# Designing a nanobody against ribosomal protein uS7

The target is small ribosomal subunit protein uS7 from *Burkholderia multivorans*.

Target sequence: MPRRREVPKREVLPDPKYGNVDVAKFMNMLMLSGKKSVAERIVYGAFEQIQTKGGKDPLEVFTVALNNVKPVVEVKSRRVGGANYQVPVEVRPSRRMALAMRWLREAAKKRSEKSMALRLAGELSEAAEGRGGAMKKRDEVHRMAEANRAFSHFRF

Starting nanobody, numbered sequentially rather than by an antibody scheme: QVQLVETGGGLVQPGGSLRLSCTASGFTFSDYIMNWVRQAPGKGLEWLSSISRGGDMKLYADSVKGRFTISRDNAKNTLYLQMNSLQPDDTAVYFCAKVDFIGIRVSGIYWGQGTQVTVSS

The predicted pose of the binder on its target:
Amino acid sequence: MPRRREVPKREVLPDPKYGNVDVAKFMNMLMLSGKKSVAERIVYGAFEQIQTKGGKDPLEVFTVALNNVKPVVEVKSRRVGGANYQVPVEVRPSRRMALAMRWLREAAKKRSEKSMALRLAGELSEAAEGRGGAMKKRDEVHRMAEANRAFSHFRF
Amino acid sequence: QVQLVETGGGLVQPGGSLRLSCTASGFTFSDYIMNWVRQAPGKGLEWLSSISRGGDMKLYADSVKGRFTISRDNAKNTLYLQMNSLQPDDTAVYFCAKVDFIGIRVSGIYWGQGTQVTVSS
């Protein structure tokens, strides 16, 4: 019998300016209607703002922000004995990165700065310092998972 | 003293709707994640829904997802559960619940007397 063949993992090419795969993934997530040049201007504009106004390495700020925003636990539906239950689960590493990027995008969109580049710069800088809307989202996901766990520990 | 008072229960026909309220006092309501649970006759407690402190994140048990909506009004110290498309299996006493933590450990669960919901022809 032939062995089951895994589909090759699709590689994301590093971004052209910093040579970083995670920056490229973040740009892909920001794209609207396949407009990569718009996503690039937003991200590189945000990085320029971080460097020129904050005096910090924008790649380092981006990396720290992602690591801070990554969740450890979330509530998910699990099938047990033919029924679905909502239970706290450990988040897989690839999903942690995906959630962090999504939450940074959504938090940046809610900011009041004049452009998306400025909004993203502010959000990344705050997240790198453990603050901001994306960090608040992470905190709430963890608290909701802990609350959900509490009902599994109390048998009435 | 923590108090939670559930209201809005009653008798409703299958397919009907009810809106439950839970009025909170004795604590800073906006600082706590709030929950709805129910207890059907002869059964244990069933968790239904949770809502974040600001109200922007909501979780539902699969048994009620799409039919029930949790919400809160922090200015009024009130938690709500909108229940649509009610069926006989939804017959239960409904409680709102506050969960306290010390660190990562639950230090207590508080709930009121509950409100009866009966779904029958």

Every structure and every effect on binding described here is computed, not measured.

## Design 1

The binder changes from R to Q at position 53 and I to W at position 109. Predicted binding is probably weaker, so the starting nanobody remains the parent sequence. Neutral Q53 still touches target E140 but loses arginine's salt bridges to D139 and E140. The larger W109 adds target A150 to its contacts with F151 and F154, while binder V37 loses F151. Neither substitution can be blamed alone.

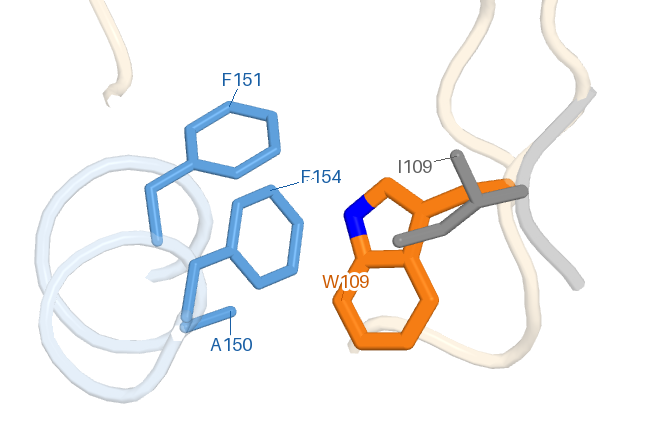
I to W at position 109 beside target A150, F151 and F154, with the old binder overlaid on the new pose (old side chain gray, new orange, target residues blue). In every panel, a dashed line is a polar contact in that particular model; a bond that most other predictions lack is treated as absent in the text.

## Design 2

The substitutions are I to Y at position 51, A to R at position 97 and F to R at position 101. Predicted binding is far weaker, and no reliable pose emerges. In the parent sequence, A97 sits against target F151, while I51 and F101 only graze the target. A long, charged arginine may fit poorly beside that aromatic ring, though any of the three could be responsible.

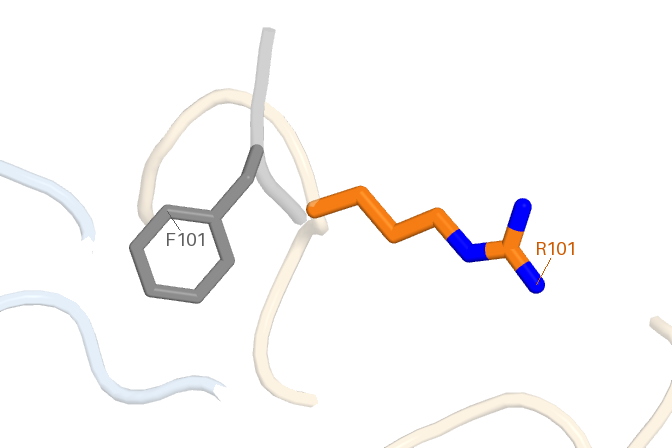
F to R at position 101, with the old binder overlaid and no target residue near enough to draw.

## Design 3

Pairing R to A at position 53 with M to I at position 57 leaves predicted binding about the same, and neither is kept. A53 gives up the salt bridges but retains a backbone hydrogen bond to target E140, suggesting that those bridges are dispensable. Branched I57 keeps methionine's contact with target M144 and trades E140 and V141 for V75.

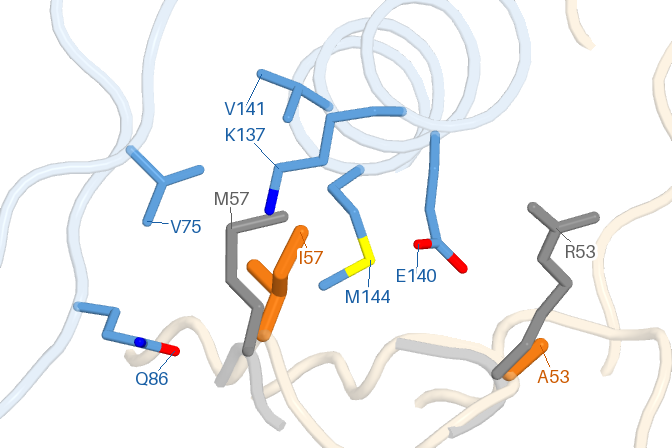
M to I at position 57 and R to A at position 53 near target V75, E140, V141 and M144, with the old binder overlaid.

## Design 4

This design carries M to E at position 57, K to V at position 58 and V to T at position 106. Predicted binding hardly changes, and the parent sequence stays. E57 exchanges packing against target E140, V141 and M144 for a salt bridge with K137, perhaps an even trade. Position 58 still only brushes target M144. T106 keeps target A150 and adds packing and a backbone hydrogen bond with E146.

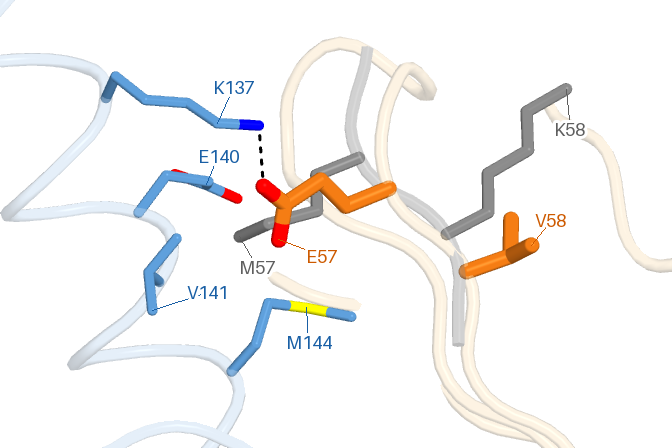
M to E at position 57 and K to V at position 58, with target K137, E140, V141 and M144.

## Design 5

T to S at position 28 accompanies R to A at position 53 and M to I at position 57. Predicted binding is essentially unchanged, so none carries forward. Position 28 has no lasting target contact in either form. The binder shifts, leaving A53 barely reaching target E140, while I57 meets V75, Q86, V141 and M144 and forms a backbone hydrogen bond to Q86. Lost packing at binder W47, S50 and L59 may offset the gains.

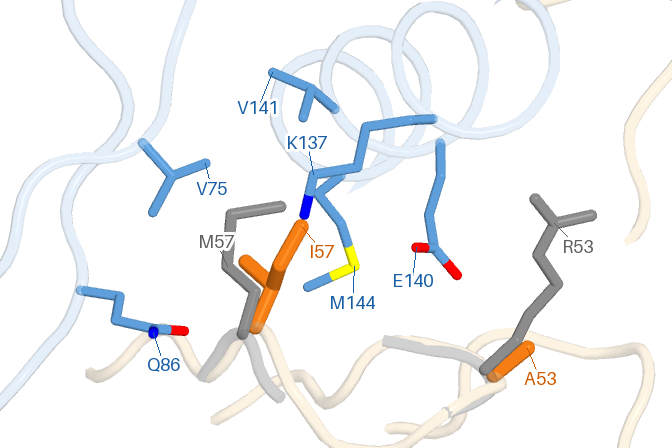
M to I at position 57 and R to A at position 53 beside target V75, Q86, E140 and M144, with the old binder overlaid.

## Design 6

With S to V at position 50 and V to F at position 106, predicted binding is neither clearly stronger nor weaker, and the parent sequence stands. Position 50 still rests on target M144, and position 106 on target A150. The extra hydrophobic bulk finds no new partner, which may be why it brings no benefit.

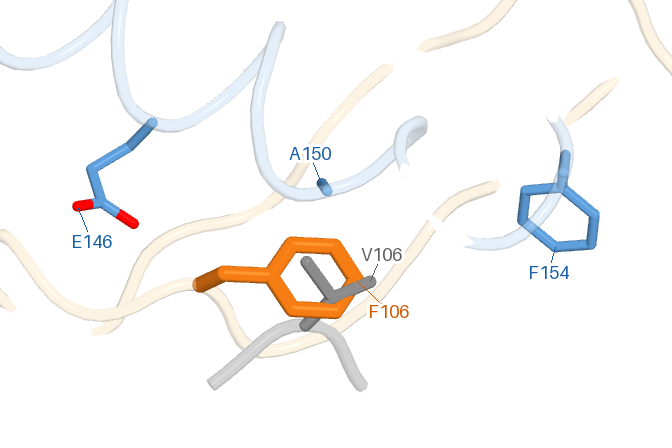
V to F at position 106, with target E146, A150 and F154.

## Design 7

The substitutions are G to S at position 54, D to E at position 56 and M to I at position 57. Predicted binding is stronger, and this becomes the parent sequence. Where glycine makes no steady contact, S54 hydrogen-bonds to target E140 through both backbone and side chain. Binder S52 also bonds to E140, while R53 loses its salt bridge there. I57 preserves the packing on target E140, V141 and M144.

Small hydroxyl groups suit a carboxylate, and their bonds plausibly outweigh placing negative E56 near target E140. Still, no substitution here is tested alone.

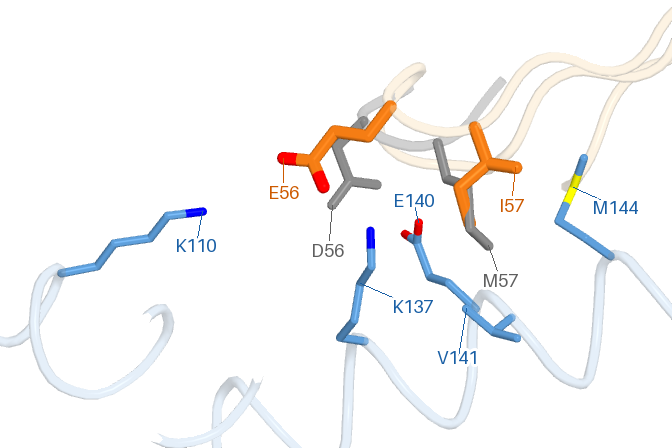
M to I at position 57 and D to E at position 56 among target K110, K137, E140, V141 and M144.

## Design 8

R to G at position 53, S to F at position 54 and I to A at position 109 together make predicted binding weaker, and are dropped. F54 has no hydroxyl, and both of serine's hydrogen bonds to target E140 disappear. G53 loses the salt bridge to target D139, and the short A109 no longer reaches target F151. The pose shifts, consistent with a looser hold on both the acidic and aromatic patches.

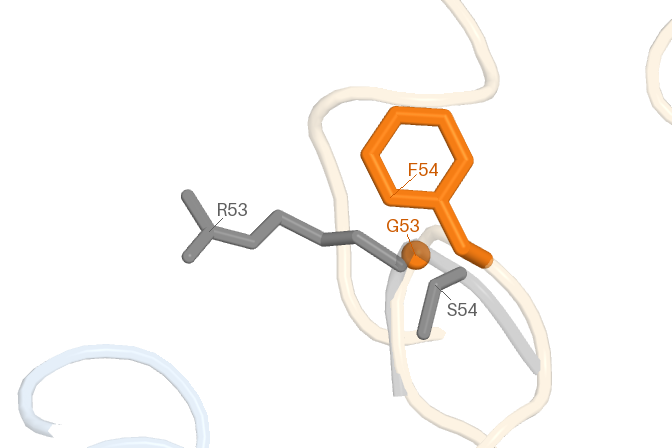
R to G at position 53 and S to F at position 54, with the old binder overlaid and no target residue within drawing range.

## Design 9

Here the binder takes G to Y at position 103 and V to K at position 106. Predicted binding is much weaker, and the binder cannot be placed with confidence. In the parent sequence, G103 makes a backbone hydrogen bond to target R143, and V106 lies against target E146 and A150. Tyrosine may disturb a loop shape that glycine allows, or lysine may suit the small, nonpolar A150 poorly.

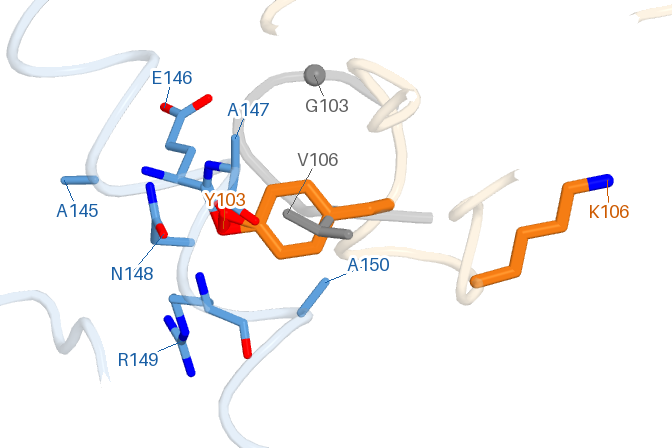
G to Y at position 103 and V to K at position 106 along target A145 to A150, with the old binder overlaid.

## Design 10

Combining I to Y at position 33 with R to E at position 53 gives far weaker predicted binding, without a trustworthy pose. In the parent sequence, I33 fits against target R143, M144 and A147, where tyrosine may be too large. Reversing the charge at position 53 could also turn attraction to target D139 into repulsion.

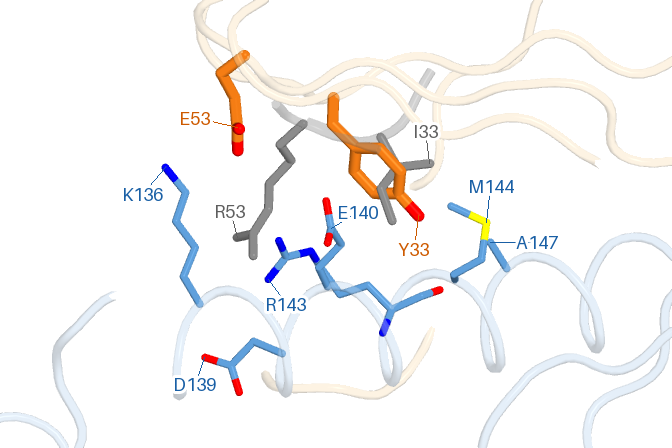
I to Y at position 33 and R to E at position 53, with target D139, E140, R143, M144 and A147.

## Design 11

I to N at position 33 comes with I to F at position 57. Predicted binding is again far weaker, and the pose is uncertain. Both isoleucines of the parent sequence cover the target helix around M144. Polar asparagine probably covers that surface poorly, and a rigid phenyl ring may not fit where methionine and isoleucine do.

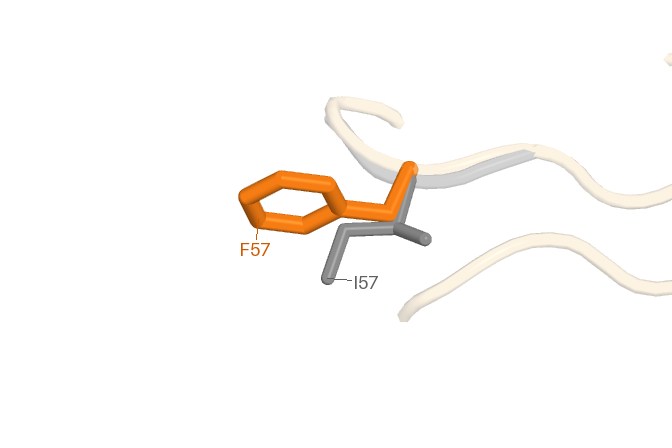
I to F at position 57, with the old binder overlaid and no target residue close enough to show.

## Design 12

The substitutions are R to A at position 53 and I to T at position 104. Predicted binding is stronger, and both enter the parent sequence. A53 sacrifices the salt bridge to target D139 but removes a positive charge from beside target R143. Position 104 only skims target E146, before and after. Relief of repulsion may help, yet A53 brings no net gain in designs 3 and 5, so its new loop neighbours or T104 may matter too.

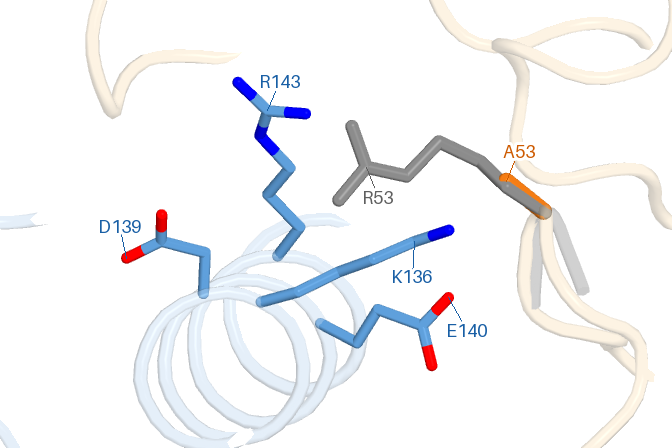
R to A at position 53, with target K136, D139, E140 and R143.

## Design 13

After I to M at position 57 and K to I at position 58, predicted binding is about level, and neither is adopted. M57 covers target E140, V141 and M144 as isoleucine does, while I58 scarcely reaches the target. Binder E56 loses the salt bridges to target K110 and K137 that it makes in the current parent sequence, and S54 loses its backbone bond to E140. New packing of binder T104 against target H142 and R143 may compensate.

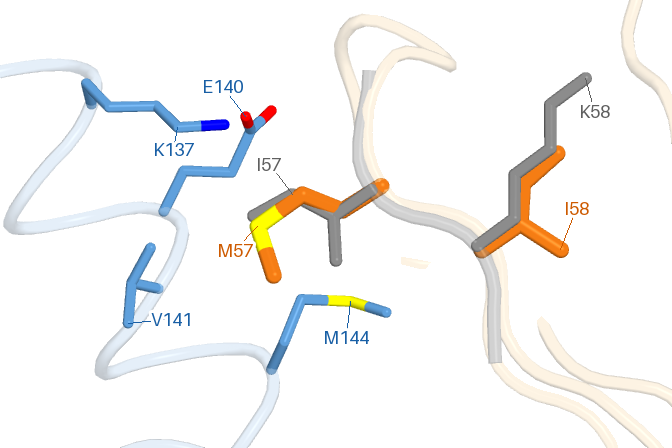
I to M at position 57 and K to I at position 58 near target K137, E140, V141 and M144.

## Design 14

S to I at position 52 and E to W at position 56 make predicted binding far weaker, and are discarded. I52 keeps serine's contacts with target E140 and M144. W56 lies against target K137 and V141 and hydrogen-bonds to E140, but cannot form glutamate's salt bridges with K110 and K137. Design 13 loses those bridges with little net effect, so crowding of the loop by two larger side chains may be the greater problem.

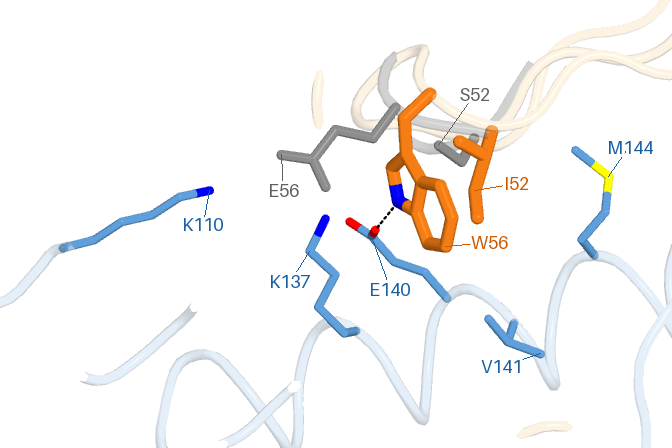
E to W at position 56 and S to I at position 52, with target K110, K137, E140, V141 and M144.

## Design 15

The binder takes I to S at position 102 and R to S at position 105. Predicted binding is slightly stronger, and both are kept. Neither old residue contacts the target steadily, nor does S102, and S105 merely brushes target E146. The contacts do not explain this small gain.

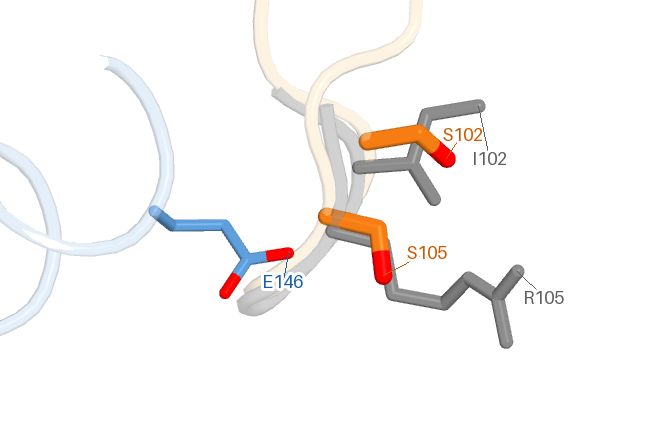
R to S at position 105 and I to S at position 102, with target E146.

## What the target wants from a binder

The best design overall is design 15: QVQLVETGGGLVQPGGSLRLSCTASGFTFSDYIMNWVRQAPGKGLEWLSSISASGEIKLYADSVKGRFTISRDNAKNTLYLQMNSLQPDDTAVYFCAKVDFSGTSVSGIYWGQGTQVTVSS

It carries A53, S54, E56, I57, S102, T104 and S105. Its predicted binding is far stronger than the starting nanobody's, with moderate confidence in the modelled interface.

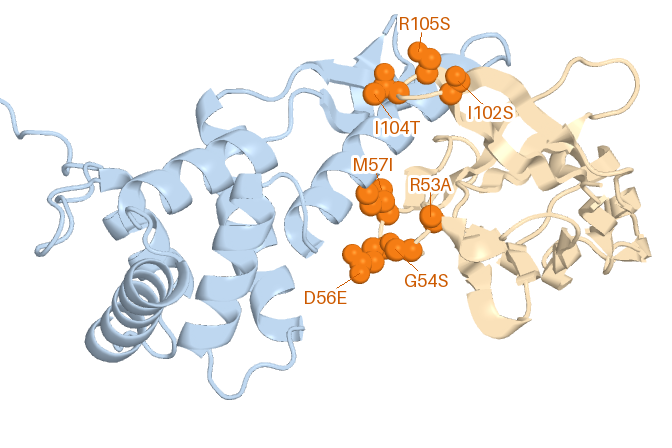
The whole final complex, with the target pale blue, the binder pale orange and side chains that differ from the start as orange spheres.

The predictions favor medium-sized hydrophobic side chains around target M144: binder I33, L59, and isoleucine or methionine at position 57. Target F151 anchors a second, largely nonpolar patch, met by binder N35, V37, W47, V99, I109 and W111, most of which are never varied here. Between these patches, binder G103 bonds to target R143 through its backbone, and V106 covers target A150, where threonine and phenylalanine also appear tolerated.

Near target E140, the predictions favor small residues, with serine at binder positions 52 and 54 and alanine at 53, alongside E56 to pair with target K110 and K137. They disfavor designs with bulky side chains at binder positions 52, 54, 56 or 103, tyrosine or asparagine at 33, negative charge at 53, or positive charge at 97, 101 or 106. Each of these preferences is inferred from substitutions made in combination.